Nanobody designs against ribosomal protein eL22

The target is eL22, a protein of the large ribosomal subunit in bilaterian animals. The binder is a 122-residue nanobody, and both chains are numbered sequentially, without an antibody numbering scheme.

Target sequence: MAPMKKPVAKGGKKKKQVLKFTLDCTHPVEDGIMDAANFEQFLQERIKVNGKAGNLGGGVVTIERSKSKITVTSEVPFSKRYLKYLTKKYLKKNNLRDWLRVVANSKESYELRYFQINQDEEEEEDED

Starting nanobody: QVQLVETGGGLVQAGGSLRLSCAASGNISSSFFMGWYRQAPGKQRELVAAILNSGSTKYADSVQGRFTISRDNAKNAVYLQMNSLTPEDTAVYFCNAAYYNRGRPGETIHYWGQGTQVTVSS

Co-folded model of the target and the binder:
């Protein structure tokens, strides 16, 4: 019996799809532990598009900050996990790994959350 | 509930030093962090220094190298040593204790002292 083939989307899904991901830094920013503008600038400098950092692919990626929430918008394929990776590098650079972890609170968002010393039994892999 | 009482504020000349103390009524060893904040007239309250129970610290850029936060869990107290003071350090200084929110993981509950005035004259 031949296995049933998965449906194949013809031509791929080629419509222009805008991807939006949100980093919610509300708690650490309001407490003064983290600088939202500094983090925004870090992302602007480190996001690579086609192997090049620093220009956001000439504008195909944009970064907006509203108070303590950062939104990354992309007209090209862009990984949510890549954003987590960059966020963890920022935390390490700023000596915040003891303070904060990156938690997915939806398919399109992350939250920077304080560690709970006695209640945080969730495994989190280091990316170094 | 935690009550925090700051002491050690006062008038000091520029270049001088001052040590703030914060006595807590509740157990601070279970806090996530202890901190000092300050508020100058017409400005928003800002973090000066914070310390985890593990000893890891964060400082505002404007005080880095001049101020030292420490905690003594046995005395249930937190301290701020302030050196090389300038008039820009003039503010009300508040002790803060941050605890995990039992009912909402990932959030913290903050307790504040009433503040102590620090005035640095030129």
């Amino acid at each position: 019996m031949a296995p049933m083939k998965k449906p194949v989307a013809k031509g791929g899904k080629k419509k222009k799809q805008v991807l939006k991901f949100t980093l919610d830094c509300t708690h650490p920013v309001e407490d003064g532990i983290m600088d939202a503008a500094n983090f925004e600038q870090f992302l602007q400098e480190r996001i690579k598009v086609n192997g090049k950092a620093g220009n956001l692919g000439g504008g195909v990626v944009t970064i907006e900050r509203s108070k303590s929430k950062i939104t990354v918008t992309s007209e090209v394929p862009f990984s949510k996990r890549y954003l987590k990776y960059l966020t963890k590098k920022y935390l390490k650079k700023n000596n915040l790994r003891d303070w904060l972890r990156v938690v997915a609170n939806s398919k399109e968002s992350y939250e920077l959350r304080y560690f709970q010393i006695n209640q945080d039994e969730e495994e989190e892999e280091d990316e170094d | 509930q935690v009550q925090l009482v700051e002491t050690g504020g006062g008038l000091v000349q520029a270049g001088g030093s001052l040590r703030l103390s914060c006595a807590a009524s509740g157990n601070i060893s279970s806090s996530f962090f202890m901190g000092w904040y300050r508020q100058a007239p017409g400005k928003q309250r800002e973090l000066v220094a914070a310390i985890l129970n593990s000893g890891s610290t964060k400082y505002a850029d404007s005080v880095q190298g001049r101020f030292t936060i420490s905690r003594d869990n046995a005395k249930n107290a937190v301290y701020l040593q302030m050196n090389s003071l300038t008039p820009e350090d003039t503010a009300v200084y508040f002790c803060n204790a941050a605890y995990y929110n039992r009912g909402r993981p990932g959030e913290t509950i903050h307790y504040w002292g009433q503040g102590t005035q620090v005035t640095v004259s030129s």

The site on the target combines helical His27 and Asp31, strand residues Arg113 and Tyr114, and loop residues including Gly32, Ile33, Asp98, Trp99, Phe115 and Gln116. Every structure and binding effect described here is a computer prediction, with nothing measured.

At the start, the binder's CDR1 residues Phe32 and Phe33 lie against target Trp99 and Tyr114. Ala50, Leu52, Ser56 and Lys58 of CDR2 also gather around Trp99. Framework Tyr37 and Leu47 meet target Asp31 and Gly32, respectively, while CDR3 reaches His27, Asp31, Tyr114 and Gln116. All mutations are in the binder, and each design is made from and compared with the parent, the best design so far.

Design 1. The CDR3 mutation p.Gly106Thr is strongly disfavored by the calculation. Gly106 only grazes target His27, Arg113 and Tyr114, whereas threonine makes a backbone hydrogen bond to His27 and rests against Arg113. These added contacts do not explain the result. Possibly the loop needs a conformation that only glycine adopts easily.

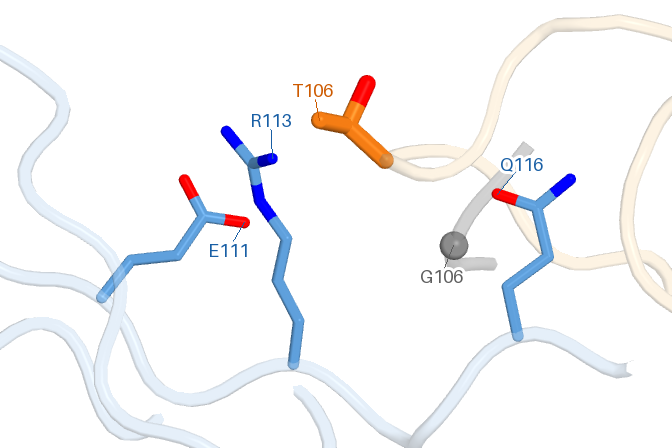
Close-up of p.Gly106Thr, with the old residue in gray, the new one in orange and target Glu111, Arg113 and Gln116 in blue. Only one of the repeated predictions is pictured each time, with dashes for its possible hydrogen bonds; the description keeps to bonds found in a majority of the models.

Design 2. With p.Lys58Asp in CDR2, the design is strongly disfavored. Lys58 donates a hydrogen bond to the backbone of target Asn94 and lays its long chain against Leu96 and Trp99. The aspartate variant has no reliable binding mode, plausibly because a short, negative side chain can do neither job.

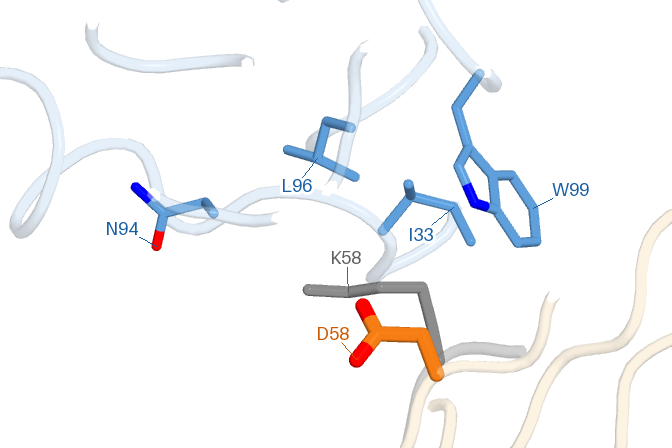
The p.Lys58Asp variant overlaid on the parent's pose, with target Ile33, Asn94, Leu96 and Trp99.

Design 3. The calculation favors p.Glu107Ser in CDR3. Serine touches target His27, as glutamate does. Nearby, binder Gly106 gains a backbone-to-backbone hydrogen bond with target Tyr114 and binder His110 packs against Asp31, although binder Lys58 loses touch with Leu96. A smaller, uncharged residue may let the loop settle against the target's strand. This design becomes the parent.

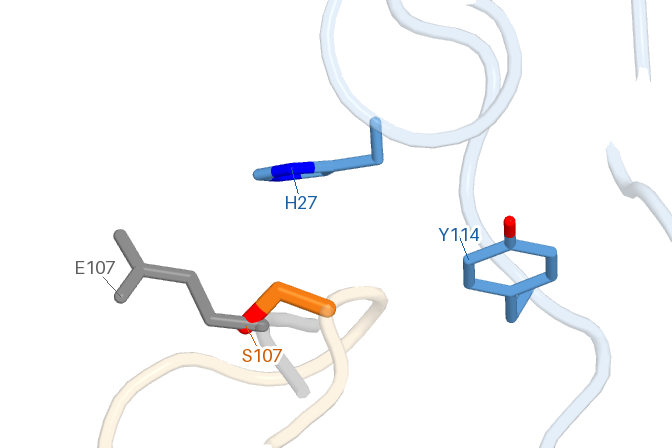
The p.Glu107Ser mutation with target His27 and Tyr114.

Design 4. Together, p.Tyr100Gln and p.Arg102Tyr in CDR3 are disfavored. Gln100 keeps the tyrosine's hydrogen bond to the backbone of target Phe115 and its contact with Gln116. Neither residue at 102 engages the target steadily, and binder Phe32 gains contact with Phe115. The contacts offer no clear cause, and the two mutations cannot be separated.

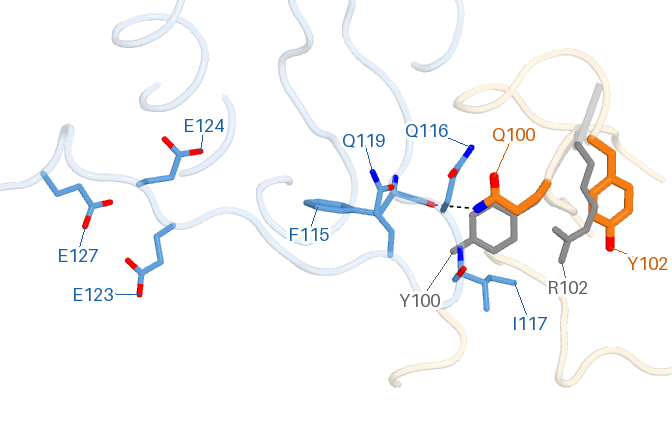
The p.Tyr100Gln and p.Arg102Tyr mutations with target residues including Phe115, Gln116 and Ile117.

Design 5. For p.Gly106Gln, the calculation is strongly unfavorable. Glutamine lies against target Arg113, but the backbone hydrogen bond to Tyr114 is gone. Binder Phe32, Leu52 and Ser107 also lose their respective contacts with Trp99, Asp98 and His27. New contacts, including some with target Ile117, apparently do not compensate. A side chain at 106 seems to disturb the fit well beyond its own loop.

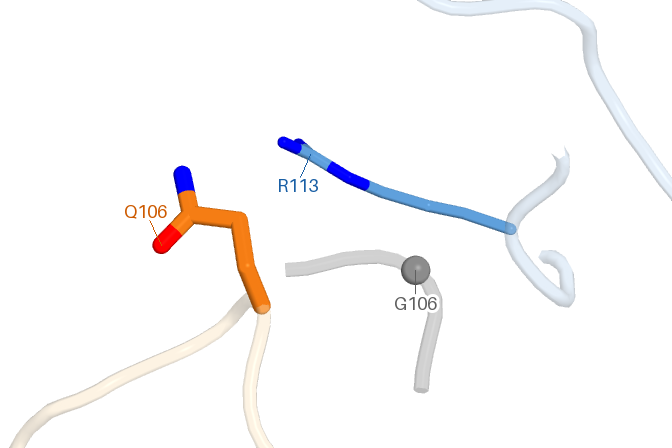
The p.Gly106Gln mutation with target Arg113, the parent overlaid on the new pose.

Design 6. The CDR2 mutation p.Leu52Ile is essentially neutral. Isoleucine covers target Asp98 and Trp99 just as leucine does, and binder Phe32 picks up Phe115. This position appears to accept a differently branched hydrocarbon of the same size. The parent is retained.

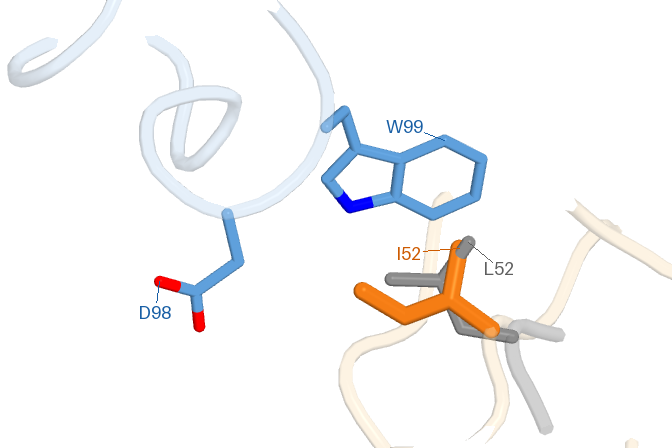
The p.Leu52Ile mutation with target Asp98 and Trp99.

Design 7. The pair p.Ala50Ser in CDR2 and p.Ser107Thr in CDR3 is strongly disfavored. Ser50 scarcely reaches target Trp99, on which alanine sits, and Thr107 has no stable contact to replace the one with His27. The binder shifts, separating its Phe33 from Trp99 and its Leu47 from target Gly32. A hydroxyl beside the indole ring or an extra methyl in the loop could each be responsible.

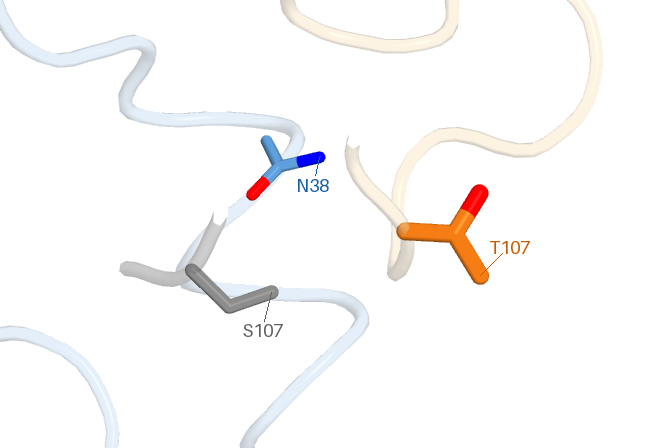
The p.Ser107Thr mutation with target Asn38, the parent overlaid on the new pose.

Design 8. Combining p.Ile51Met in CDR2 with p.Gly106Asp gives a strongly disfavored design. Position 51 is at the fringe of target Trp99 with either residue. Asp106 loses the backbone bond to Tyr114 and only brushes His27 and Arg113, with no salt bridge to the arginine. Binder Thr108 loses its hydrogen bond to Asp31, and binder Phe32 and Ser107 lose contacts, while Ser56 and Lys58 gain some. The earlier results at 106 point toward the aspartate, but the methionine is not tested alone.

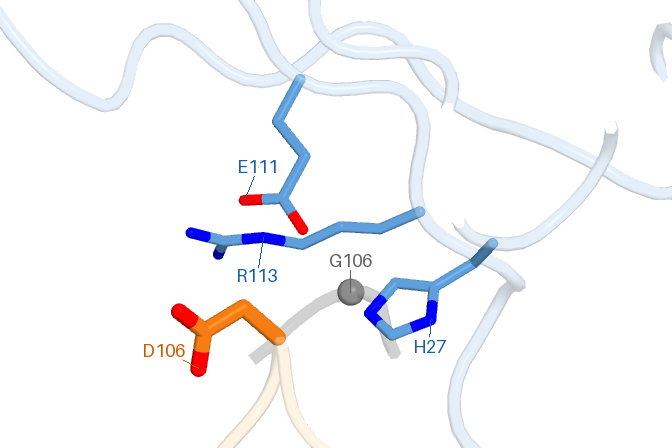
The p.Gly106Asp mutation with target His27, Glu111 and Arg113, the parent overlaid on the new pose.

Design 9. The calculation strongly disfavors p.Phe33Asn in CDR1 combined with p.Ser107Gln. In the parent, Phe33 packs against target Asp31, Trp99 and Tyr114, and Ser107 meets His27. The variant cannot be placed on the target with confidence. Replacing a central aromatic ring with a small amide is a likely cause, though this pair cannot establish it.

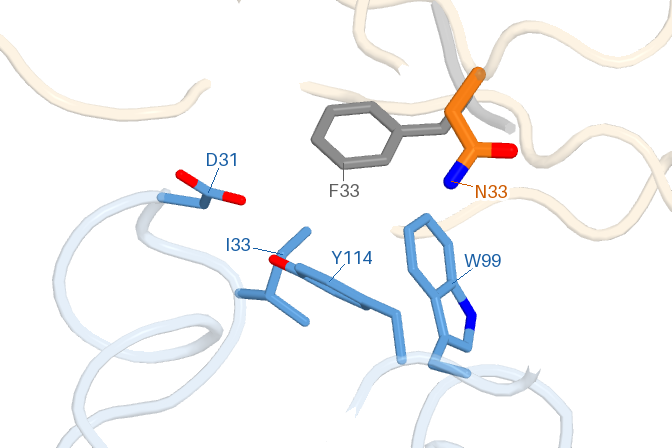
The p.Phe33Asn mutation with target Asp31, Ile33, Trp99 and Tyr114, the variant overlaid on the parent's pose.

Design 10. Introducing p.Arg102Pro makes little difference to the calculation. Neither arginine nor proline holds a lasting contact with the target, and binder Phe32 again gains Phe115. The loop seems to tolerate both the lost charge and the stiffer backbone here. The parent stays as it is.

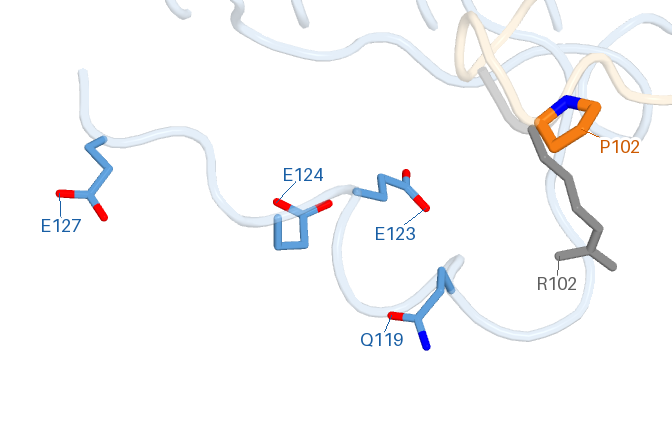
The p.Arg102Pro mutation with target Gln119, Glu123, Glu124 and Glu127.

Design 11. Pairing p.Phe33Asn with p.Ser107Leu is strongly disfavored. No dependable pose remains to show what replaces the contacts of the ring and the serine. Hydrophobic leucine at 107 gives the same result as polar glutamine, which casts suspicion on the shared Asn33.

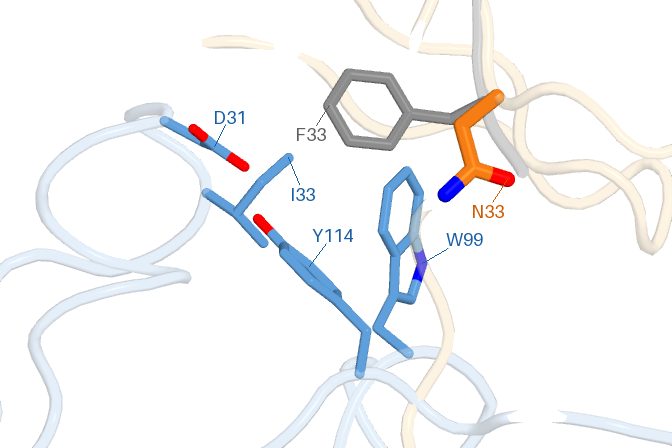
The p.Phe33Asn mutation with target Asp31, Ile33, Trp99 and Tyr114, the variant overlaid on the parent's pose.

Design 12. In CDR3, p.Thr108Asn is disfavored by the calculation. Threonine hydrogen-bonds to target Asp31 and packs against Tyr114, whereas asparagine only skims His27 and Tyr114. The backbone bond from binder Gly106 disappears, and binder Phe32 trades Trp99 for Ile117. Threonine's compact, branched shape may suit the tyrosine ring better than a polar amide does.

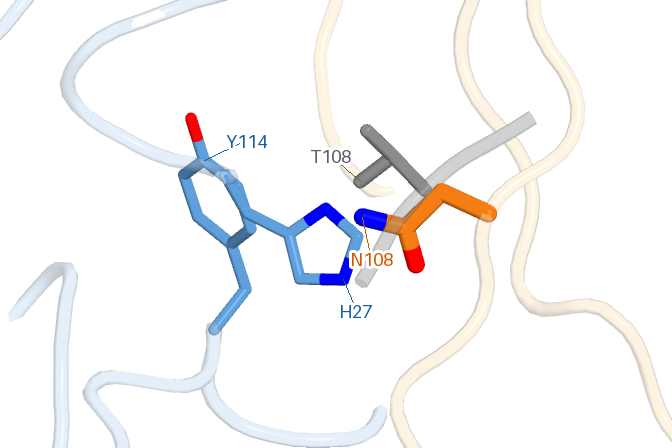
The p.Thr108Asn mutation with target His27 and Tyr114, the parent overlaid on the new pose.

Design 13. The double CDR3 mutation p.Ser107Asn and p.His110Asn is strongly disfavored. In the parent, Ser107 touches target His27, and His110 both hydrogen-bonds to and packs against Asp31. The variant's placement is uncertain. Asparagine may be too short at 110 or too bulky at 107, and this design cannot distinguish the two.

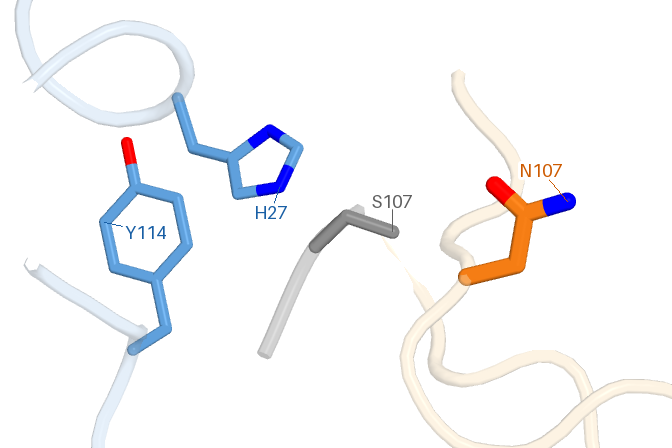
The p.Ser107Asn mutation with target His27 and Tyr114, the variant overlaid on the parent's pose.

Design 14. The calculation disfavors p.Phe33Met. Methionine keeps the contacts with target Trp99 and Tyr114 and exchanges Asp31 for target Ile33. However, binder Phe32 leaves Trp99, Gly106 loses its backbone bond and Ser107 leaves His27. A flexible hydrophobic chain seems able to occupy the site without bracing the interface as the flat ring does.

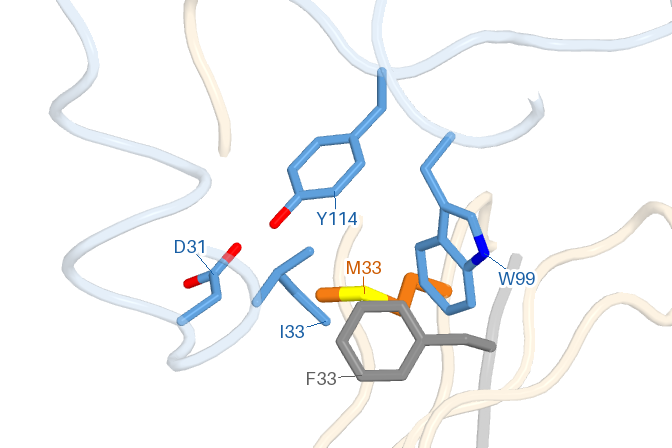
The p.Phe33Met mutation with target Asp31, Ile33, Trp99 and Tyr114.

Design 15. With p.Gly106Tyr, the result is strongly unfavorable. The tyrosine makes only glancing contact with target Glu111, Arg113, Gln116 and Gln119, and the backbone bond from 106 to Tyr114 is lost. The binder moves, bringing its Tyr100 onto Tyr114 while giving up the same contacts of Phe32, Leu52 and Ser107 as in design 5. Side chains of very different chemistry all fare badly at 106, suggesting a need for glycine's small size or backbone freedom.

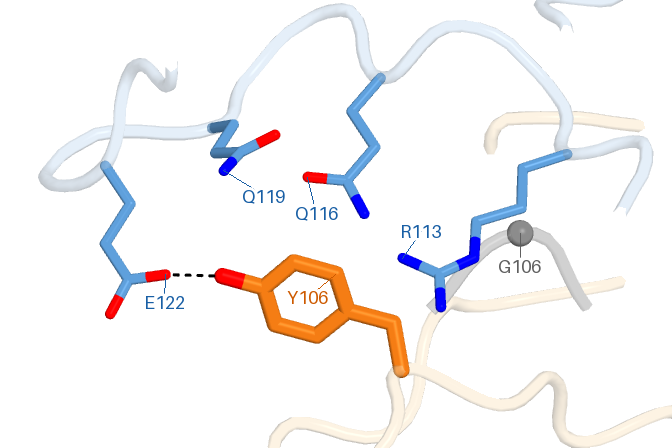
The p.Gly106Tyr mutation with target Arg113, Gln116, Gln119 and Glu122, the parent overlaid on the new pose.

Design 16. On its own, p.Phe33Asn is strongly disfavored. The ring that meets target Asp31, Trp99 and Tyr114 is gone, and no credible pose is found. This mutation is therefore sufficient to account for designs 9 and 11, which say little about position 107. The order of phenylalanine, then methionine, then asparagine suggests that both hydrophobicity and ring shape matter.

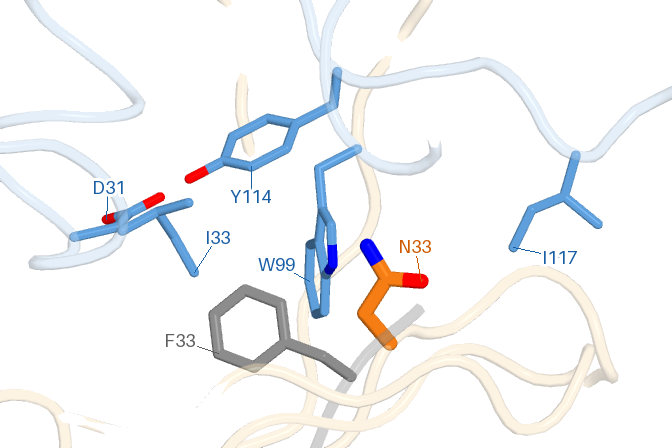
The p.Phe33Asn mutation with target Asp31, Ile33, Trp99, Tyr114 and Ile117.

Design 17. The combination of p.Tyr100Trp and p.Arg102Gly is strongly disfavored by the calculation. Tryptophan lies against target Tyr114 and Gln116 but lacks the hydrogen bond to the Phe115 backbone, and position 102 still has no steady partner. Binder Phe32, Leu52 and Gly106 lose their respective links to Trp99, Asp98 and Tyr114. The tolerance of proline at 102 makes the larger ring a suspect, although glycine could also loosen the loop.

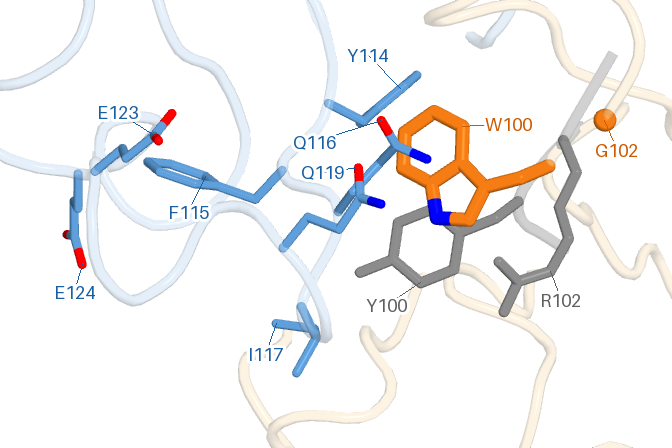
The p.Tyr100Trp and p.Arg102Gly mutations with target residues including Tyr114, Phe115 and Gln116.

Design 18. Together, p.Leu52Lys and p.Thr108Val are favored by the calculation. Lys52 keeps leucine's contact with target Trp99 and forms a hydrogen bond to the backbone of Asp98. Val108 stays against Tyr114 while giving up threonine's hydrogen bond to Asp31, and binder Phe32 gains Phe115. Lysine offers a hydrocarbon stem with a donor at its tip, and valine preserves the branched shape that asparagine lacks. Either or both may supply the gain, and both are carried forward.

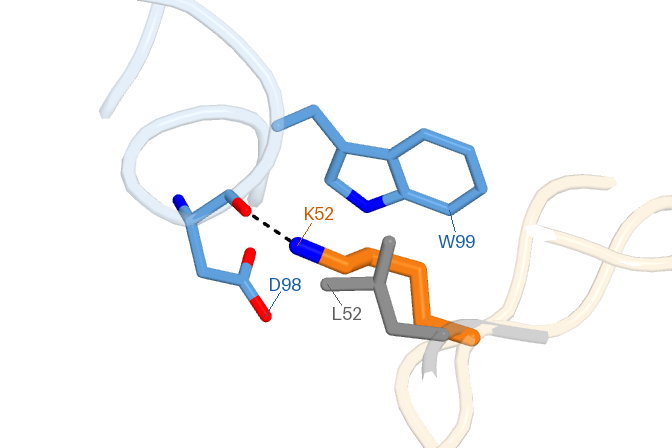
The p.Leu52Lys mutation with target Asp98 and Trp99.

Design 18 is the best overall, carrying p.Leu52Lys, p.Glu107Ser and p.Thr108Val. The calculation strongly favors it over the starting nanobody, and its interface is modelled with confidence.

Final nanobody: QVQLVETGGGLVQAGGSLRLSCAASGNISSSFFMGWYRQAPGKQRELVAAIKNSGSTKYADSVQGRFTISRDNAKNAVYLQMNSLTPEDTAVYFCNAAYYNRGRPGSVIHYWGQGTQVTVSS

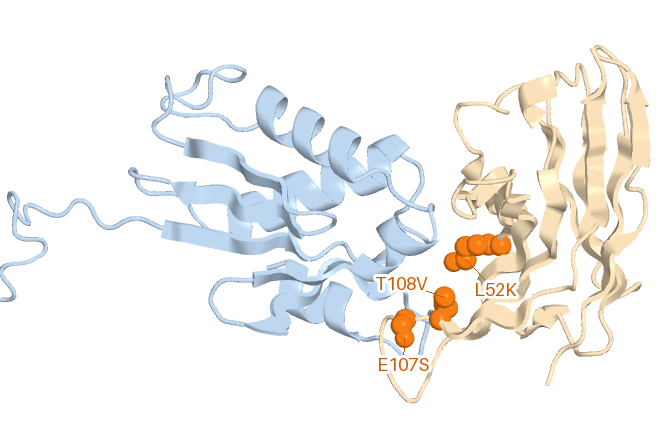
The whole final complex, with the target in pale blue, the binder in pale orange and side chains that differ from the start as orange spheres.

For this target, the predictions favor a binder that covers Trp99 and Tyr114 with aromatic rings, here Phe32 and especially Phe33. Around target Trp99, the preferred design has small Ala50, a hydrogen bond from Ser56, and Lys52 reaching the Asp98 backbone. Binder Lys58 ends up against target Ile33, and binder Tyr37 and His110 hydrogen-bond to target Asp31.

In CDR3, the predictions favor glycine at 106 for backbone pairing with target Tyr114, small serine at 107 beside His27, and a compact branched residue at 108. Tyr100 remains against target Phe115 and Gln116, though its replacements are tested only in pairs. Position 102 makes no steady contact and accepts proline.

The changes to avoid, by these predictions, are a side chain at binder position 106, loss of the ring at 33, aspartate at 58 and asparagine at 108. New contacts at the edge of the site tend not to pay when they come at the expense of the fit around target Trp99 and Tyr114.